Target, a DUF2795 domain-containing protein from Methanosarcina: MQASYVEVRIVLENLHYPVTKQNLIQQAIKHGASRVVIKDLKNLPEKEYTSSWSIIKVWMQITPLEESIV

Starting nanobody, numbered sequentially along the chain: QVQLQESGGGLVQAGDSLRLSCAASGRTFSIIVMGWFRQAPGKEREFVAASGWGTEYDDSVKGRFTISRNNAKNTVYLQMNSLKPEDTAVYYCVALRLGNGYDEGGPLVRNYWGQGTQVTVSS

Here is the predicted structure of the unmutated complex.
């Protein structure tokens, strides 16, 4: 249960910032991120991310692909 | 499912302090970040502060606002000191939760928003 939370933290903290969306996904795959983590990274908007908090702030606001859920 | 209940808003004078609280209920063990956004009339929502595996503040509130979290109570607090008229806004509690990706059918990371609490700072 806590493994997923630790996995997300580790993935975000091991990225080499600044990073584009495409590059952060490739880095996450290379470091063994699970498919569910990769799916959430793919929902990020196309932009340059400068820190783990820049990703987290987006996730706190982002509407999922199925916008009717939010 | 997560429900968020904010409290502590109100009308104060410039220079005063307020403390906001937000209590989470539901599937709270999977919450990874709790924090605050605010929205002033006619403006876009903006990030204020968040607590997770560290803390983060918007530059406009650093040194004046302090976020803290009581995990046993699933509650986050925002201590707002040296309030200014530009801090006037509706303050929303936001939680970021990990779903299991299986049962809920959607993304692993999900956000939940409270209904907001009004903070008004008069000069």
């Amino acid at each position: 249960m806590q493994a997923s939370y630790v996995e997300v933290r580790i993935v975000l903290e091991n990225l080499h910032y600044p990073v584009t969306k495409q590059n952060l996904i490739q880095q996450a795959i290379k470091h063994g991120a699970s498919r569910v983590v990769i799916k959430d990274l793919k929902n990020l908007p196309e932009k340059e991310y400068t820190s783990s908090w820049s990703i987290i702030k987006v996730w706190m606001q982002i509407t999922p692909l199925e916008e009717s859920i939010v | 499912q997560v429900q968020l209940q904010e409290s502590g808003g109100g009308l104060v004078q410039a220079g005063d302090s307020l403390r906001l609280s937000c209590a989470a209920s539901g599937r709270t063990f999977s919450i990874i970040v709790m924090g605050w956004f605010r929205q002033a009339p006619g403006k876009e929502r903006e990030f204020v502060a968040a607590s997770g595996w560290g803390t983060e503040y918007d530059d406009s509130v650093k040194g004046r606002f302090t976020i803290s979290r009581n995990n046993a109570k699933n509650t986050v607090y925002l201590q707002m000191n040296s309030l200014k008229p530009e801090d006037t806004a509706v303050y929303y509690c936001v939680a970021l939760r990990l779903g299991n990706g299986y049962d809920e059918g959607g993304p692993l990371v999900r956000n939940y928003w409270g209904q907001g609490t009004q903070v008004t700072v008069s000069s």

All structures and outcomes here come from computed predictions of the interface, with no affinity measured.

## Step 1: position 50

The first substitution is isoleucine in place of Ala50, a CDR2 residue resting against the target's Trp53 and Met60. The variant ranks worse, so the starting design remains the current lead. Ile50 keeps those contacts and reaches target Lys57, but the binder's Glu56 loses its salt bridge to that lysine. The larger side chain may crowd this spot, and a new hydrogen bond from binder Trp53 to target Glu13 does not compensate.

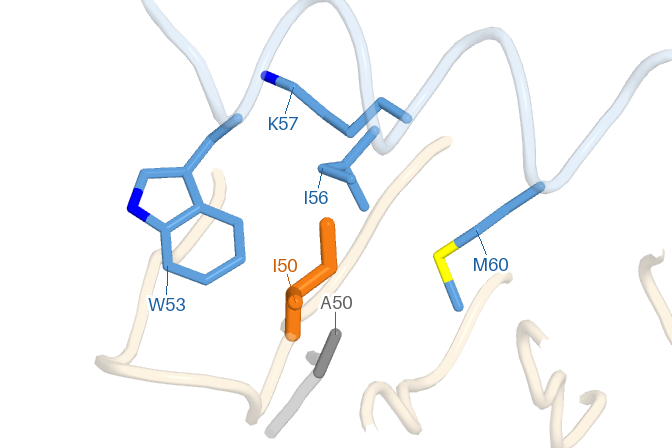
Isoleucine in place of Ala50, with the old side chain gray, the new one orange, and target Trp53, Ile56, Lys57 and Met60 blue. Only one of the repeated predictions is pictured each time, with dashes for its possible hydrogen bonds; the text goes by what most predictions agree on, which may be fewer bonds.

## Step 2: position 29

Tyrosine goes in place of Phe29, which only grazes target Gln2 from CDR1. Predicted binding is essentially unchanged, and the lead stands. Tyr29 makes no lasting target contact, so its added hydroxyl probably has no partner there.

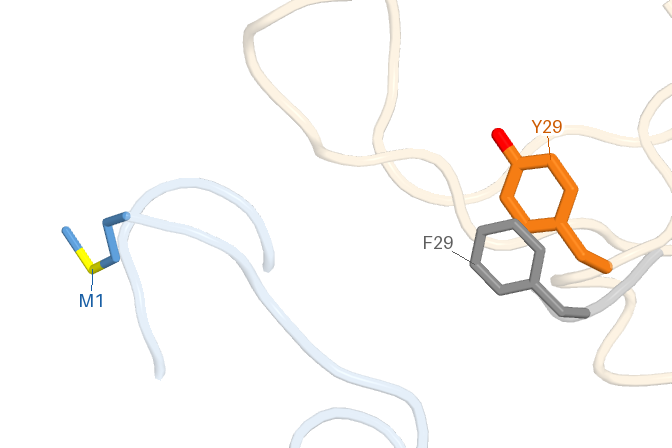
Tyrosine in place of Phe29, with target Met1.

## Step 3: position 51

CDR2 receives lysine in place of Ser51, a residue at the fringe of the target's Trp53. The substitution is predicted to be harmless but brings no gain and is not kept. Lys51 brushes the same tryptophan just as lightly, suggesting that its length and charge fall outside the interface.

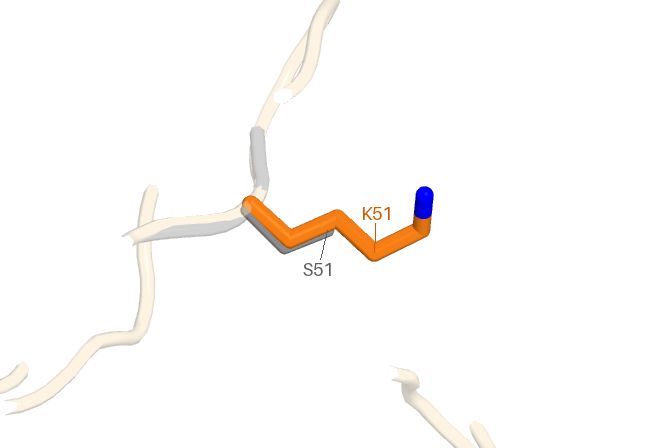
Lysine in place of Ser51, with no target residue near enough to draw.

## Step 4: position 29

This step tries leucine in place of Phe29, the CDR1 residue that skims target Gln2. It ranks about level with the current lead, which stays. Leu29 has no stable target contact, though binder Leu108 picks up target Ala3. With tyrosine and leucine both neutral, position 29 appears to contribute little.

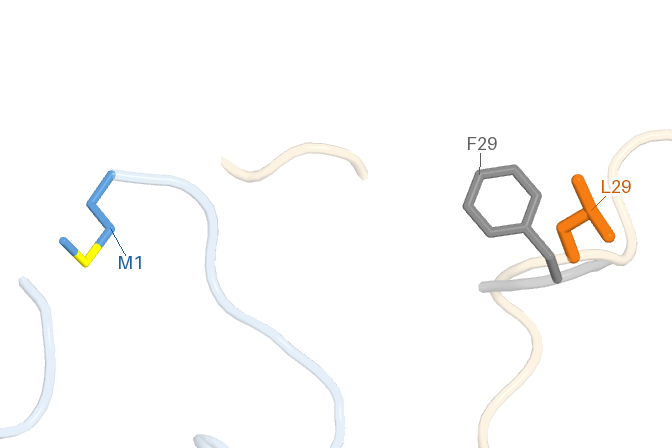
Leucine in place of Phe29, with target Met1.

## Step 5: positions 106, 108 and 111

CDR3 takes leucine in place of Gly106, phenylalanine in place of Leu108 and aspartate in place of Asn111. Gly106 grazes target Lys39, while Leu108 lies against target Val36 and Val37 and bonds to Asp40 through its backbone. Asn111 touches target Met60 and hydrogen-bonds to the backbone of Trp59, Met60 and Ile62.

The variant ranks far worse and is dropped. No reliable binding pose emerges. Added bulk or a negative charge beside backbone carbonyls could be responsible, but the effects cannot be separated.

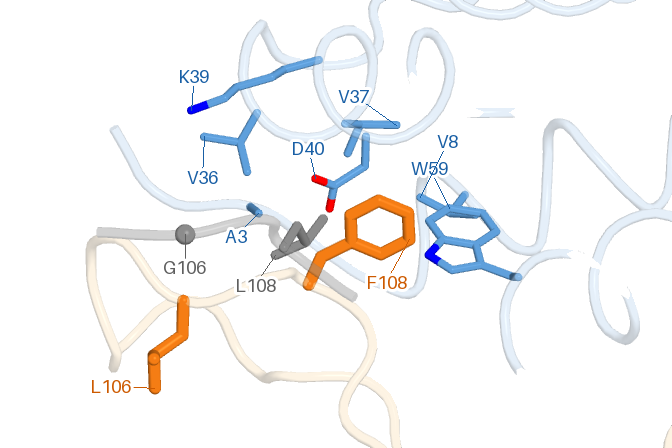
Phenylalanine in place of Leu108 and leucine in place of Gly106, with target residues including Val36, Val37, Lys39 and Asp40.

## Step 6: positions 35, 98 and 108

Here threonine is in place of Gly35, alanine in place of Leu98 and isoleucine in place of Leu108. Gly35, in CDR1, is marginally in contact with target Met60. In CDR3, Leu98 covers target Ser4, Tyr5 and Val8, and Leu108 meets Val36, Val37 and Asp40.

This is a much poorer predicted binder and is set aside. Its placement on the target is uncertain. Shortening one leucine and reshaping the other may undermine the loop's hydrophobic packing, though Thr35 could also contribute.

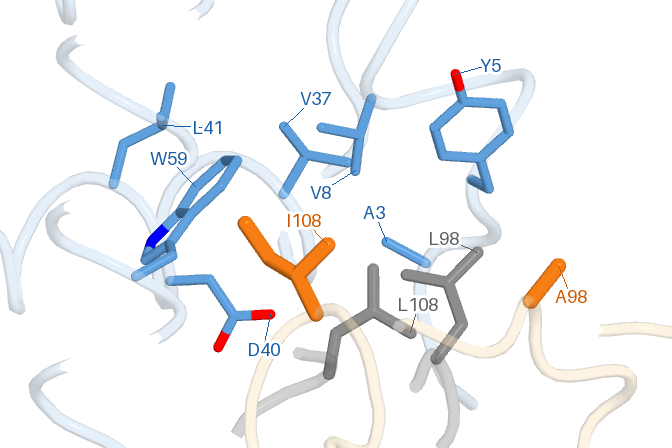
Isoleucine in place of Leu108 and alanine in place of Leu98, with target residues including Tyr5, Val8, Val37 and Asp40.

## Step 7: position 111

The only substitution is isoleucine in place of Asn111, the CDR3 residue that hydrogen-bonds to the target backbone at Trp59, Met60 and Ile62. It is predicted to improve binding, and the variant becomes the current lead.

Ile111 gives up those bonds and nestles against target Trp59, Met60 and Thr63. The pose shifts: framework Arg45 now bonds to the backbone of target Thr63 and touches Leu65, while framework Phe47 reaches target Trp53. Binder Ala50 leaves target Met60, and binder Glu56 loses its salt bridge to Lys57. A nonpolar side chain probably suits the tryptophan and methionine surface better than an amide, and the new framework contacts may add to the gain.

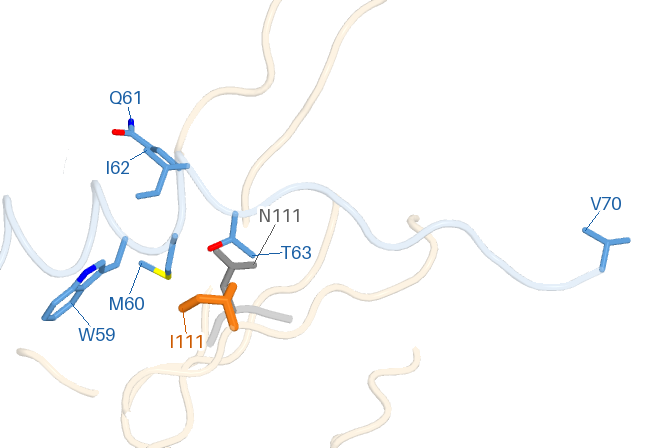
Isoleucine in place of Asn111, with target residues including Trp59, Met60, Ile62 and Thr63.

## Step 8: positions 98, 102 and 108

CDR3 now gets valine in place of Leu98, aspartate in place of Tyr102 and histidine in place of Leu108. The old residues contact, respectively, the target's helix around Tyr5, its Val36, and its Val37 and Asp40.

The combination is predicted to impair binding severely, so the Ile111 lead stays. Val98 touches target Ser4 and Tyr5 but not Val8, Asp102 has no steady partner, and His108 trades Val37 and Asp40 for Val36. Shorter or more polar side chains likely cover these nonpolar patches poorly, despite new binder contacts with target Met1 and Ser4.

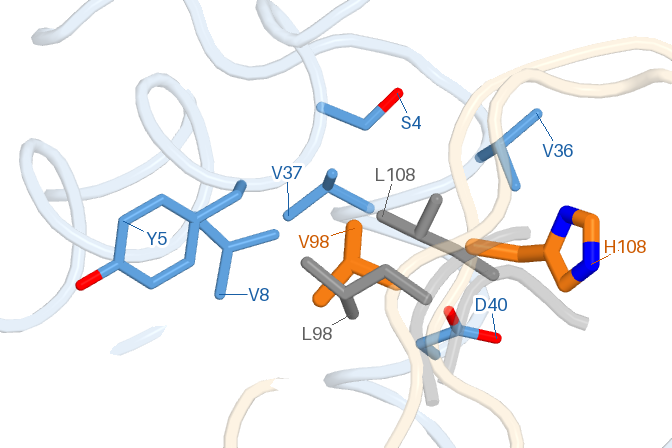
Valine in place of Leu98 and histidine in place of Leu108, with target Ser4, Tyr5, Val8, Val36, Val37 and Asp40.

## Step 9: positions 53, 56 and 97

This step puts valine in place of Trp53, valine in place of Glu56 and tyrosine in place of Arg97. The binder's Trp53, in CDR2, spans target Tyr5, Val8, Arg9, Leu12, Trp53 and Ile56 and hydrogen-bonds to Ser52. Nearby Glu56 leans on target Trp53, and Arg97 in CDR3 has no stable contact.

The design ranks far worse and is discarded. It has no dependable pose. Losing the broad indole ring is a plausible cause, although that change is not tested alone.

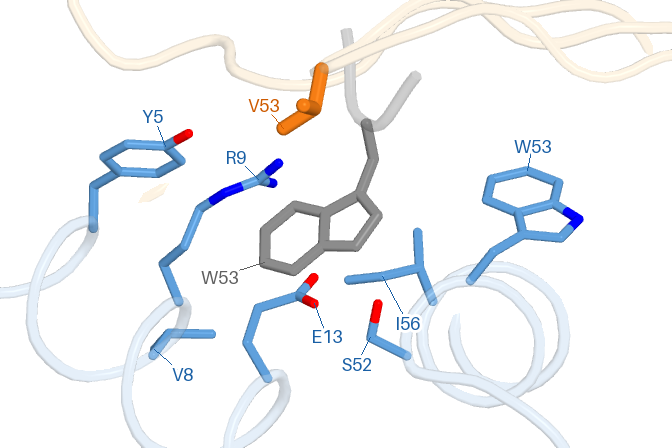
Valine in place of binder Trp53, laid onto the earlier design's pose, with target residues including Tyr5, Arg9, Ser52 and Ile56.

## Step 10: positions 50, 102 and 108

The substitutions are serine in place of Ala50, phenylalanine in place of Tyr102 and isoleucine in place of Leu108. Ala50 touches target Trp53, Tyr102 touches Val36, and Leu108 meets Val37 and Asp40.

Together they are predicted to be very harmful, and none is kept. The binder cannot be placed with confidence, leaving no contacts to explain why such conservative changes cost so much.

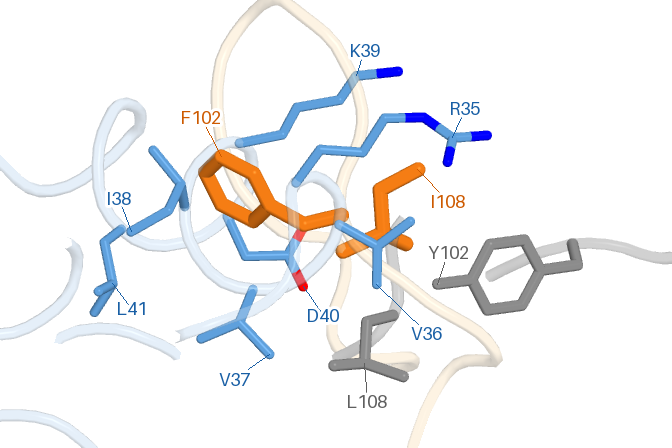
Isoleucine in place of Leu108 and phenylalanine in place of Tyr102, laid onto the earlier design's pose, with target residues including Val36, Val37 and Asp40.

## Step 11: positions 29, 56 and 102

Methionine goes in place of both Phe29 and Glu56, and phenylalanine in place of Tyr102. Phe29 is off the interface, Glu56 rests on target Trp53, and Tyr102 on Val36.

The result is a poorer predicted binder, and the lead holds. Met29 stays clear of the target and Met56 keeps the tryptophan contact, but Phe102 loses Val36. The tyrosine hydroxyl may help position the loop, though the methionines cannot be ruled out.

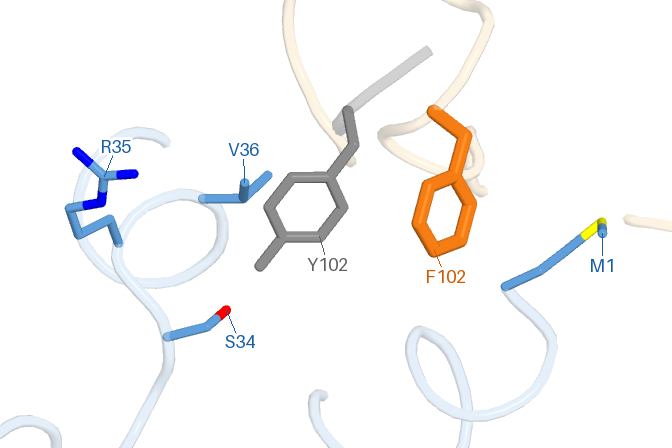
Phenylalanine in place of Tyr102, with target Met1, Ser34, Arg35 and Val36.

## Step 12: positions 97, 107 and 108

CDR3 takes tyrosine in place of Arg97, serine in place of Pro107 and phenylalanine in place of Leu108. Arg97 has no regular partner, Pro107 grazes target Asp40, and Leu108 contacts Val37 and Asp40.

The variant ranks far below the current lead and is dropped. Tyr97 finds no partner and Ser107 skims target Val36, yet Phe108 spreads across Ala3, Val8, Val36, Val37, Asp40 and Trp59. These wider contacts do not explain the decline; ring crowding or the loss of proline's rigidity might.

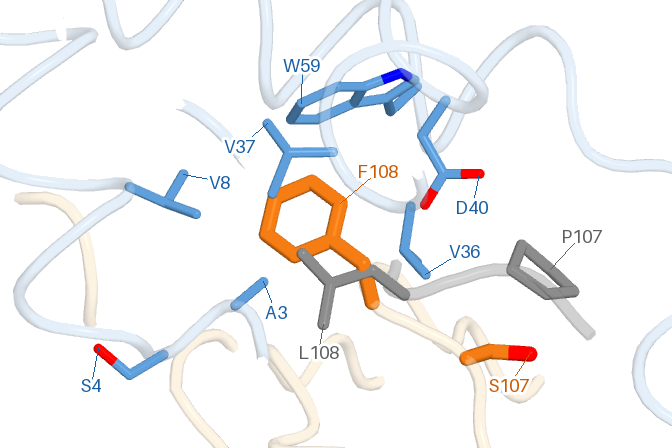
Phenylalanine in place of Leu108 and serine in place of Pro107, with target residues including Val8, Val36, Asp40 and Trp59.

## Step 13: positions 97, 106 and 109

This CDR3 variant has glutamate in place of Arg97, serine in place of Gly106 and histidine in place of Val109. Only Val109 has steady contacts, lying against target Asp40 and Trp59 with a backbone hydrogen bond to Asp40.

The set is predicted to be helpful, and all three substitutions enter the current lead. His109 hydrogen-bonds to target Asp40 and packs against Trp59, Ser106 brushes Val36, and Glu97 remains unpartnered. Binder Leu96 and Leu98 gain contact with target Trp59, and binder Trp53 bonds to Glu13. Backbone bonds from binder Gly99 to target Ser4 and from Leu108 to Asp40 disappear. A polar ring plausibly suits a site shared by an acid and a tryptophan, but histidine cannot be credited alone.

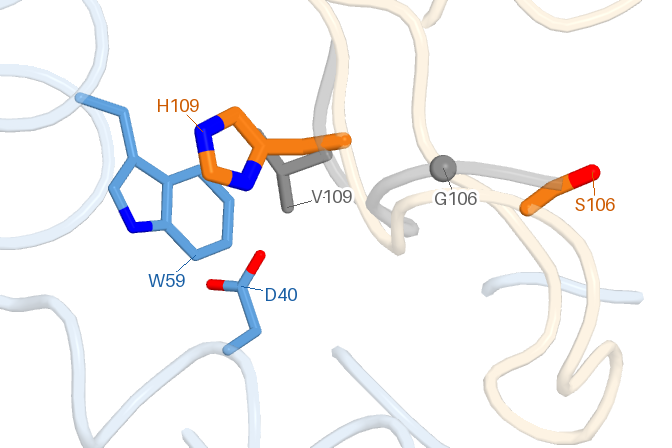
Histidine in place of Val109 and serine in place of Gly106, with target Asp40 and Trp59.

## Step 14: positions 33, 53 and 56

Next come methionine in place of Val33, tyrosine in place of Trp53 and histidine in place of Glu56. Val33, in CDR1, touches target Met60. Binder Trp53 bridges the target helices bearing Tyr5 and Ile56, bonding to Glu13 and Ser52, while Glu56 rests on target Trp53.

The design is a far poorer predicted binder and is not adopted. Tyr53 keeps the Glu13 bond but loses the Ser52 bond and its packing on target Tyr5, Leu12 and Trp53. Met33 moves from Met60 to target Trp53, which His56 also touches. Binder Leu96 and Leu98 lose target Trp59, and Tyr102 loses a hydrogen bond to Glu7. The smaller ring may underfill its site, and the longer Met33 may disturb neighboring packing.

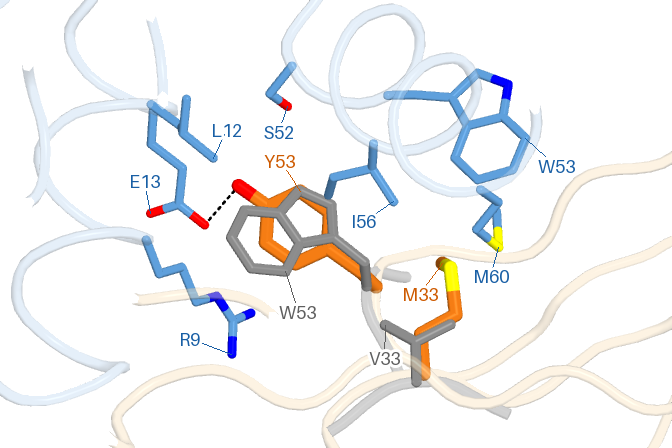
Tyrosine in place of binder Trp53 and methionine in place of Val33, with target residues including Leu12, Glu13, Ser52, Trp53 and Met60.

## Step 15: positions 94, 96 and 112

In CDR3, leucine goes in place of Val94, glycine in place of Leu96 and tryptophan in place of Tyr112. Val94 contacts target Met60, Leu96 covers Ile56 and Trp59, and Tyr112 has no lasting contact.

Predicted binding is greatly impaired, so the lead is unchanged. No trustworthy pose is found. Glycine could leave a hydrophobic gap and loosen the loop, although either larger residue might also interfere.

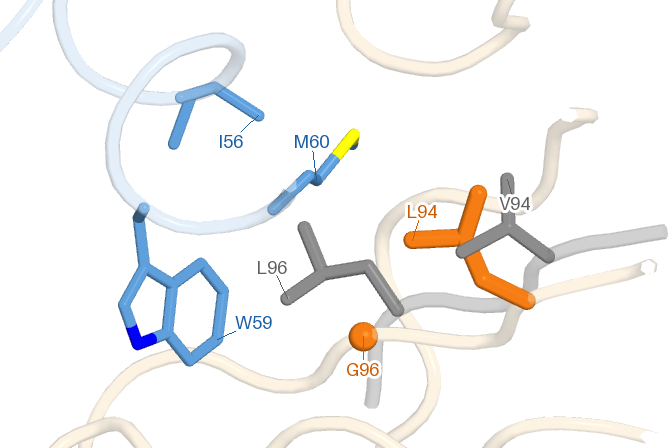
Glycine in place of Leu96 and leucine in place of Val94, with target Ile56, Trp59 and Met60.

## Step 16: positions 103, 106 and 112

The CDR3 substitutions are isoleucine in place of Asp103, glutamine in place of Ser106 and glycine in place of Tyr112. Asp103 and Ser106 lightly touch target Val36, and Tyr112 has no steady partner.

This variant ranks far worse and is not kept. None of the new residues holds a target contact, yet the pose shifts. Binder Val33 moves from target Met60 to Trp53, and Phe47 does the reverse. Binder Glu56 gains target Lys57, while binder Trp53 loses its Ser52 bond. The replaced residues may support the loop's shape indirectly.

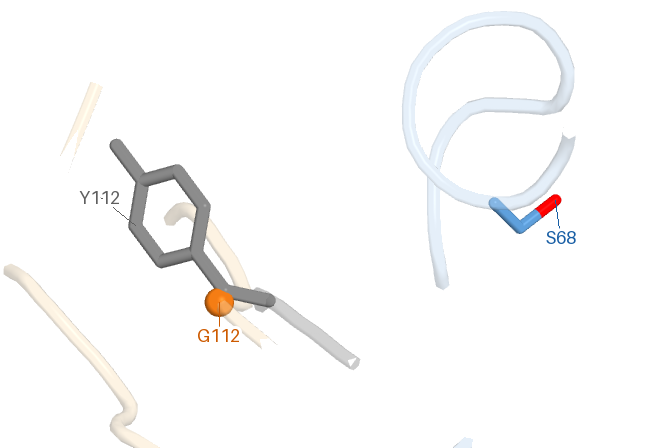
Glycine in place of Tyr112, with target Ser68.

## What the predictions favor

The best design comes from step 13 and carries Glu97, Ser106, His109 and Ile111. It ranks far better than the start, with a confidently predicted interface.

Final sequence: QVQLQESGGGLVQAGDSLRLSCAASGRTFSIIVMGWFRQAPGKEREFVAASGWGTEYDDSVKGRFTISRNNAKNTVYLQMNSLKPEDTAVYYCVALELGNGYDEGSPLHRIYWGQGTQVTVSS

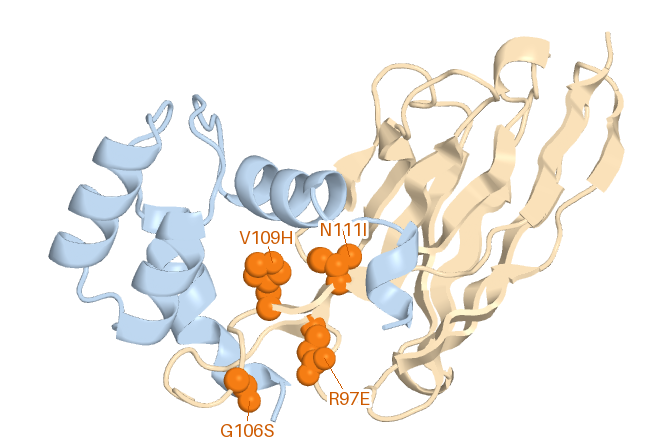
The final complex, with the target pale blue, the binder pale orange and the side chains that differ from the start as orange spheres.

The predictions favor hydrophobic coverage of the target's Ile56, Trp59 and Met60, supplied by binder Val33, Val94, Leu96, Leu98 and Ile111. Isoleucine at 111 is the only gain traced to a single substitution. They also favor a large aromatic at binder position 53, where tryptophan bridges two helices and hydrogen-bonds to target Glu13 and Ser52.

Around target Val36, Val37 and Asp40, the preferred binder residues are leucine at 108 and histidine at 109, with Tyr102 bonding to target Glu7 nearby. Framework Phe37, Arg45, Phe47 and Trp113 extend the interface along the target from Trp53 to Leu65.

Binder positions 29 and 51 appear tolerant but offer no gain. The predictions argue against isoleucine's bulk at 50, shrinking Trp53, Leu96 or Leu98, and replacing Tyr102 or Leu108. Apart from position 50, those cautions rest on combined substitutions, so the individual costs remain uncertain.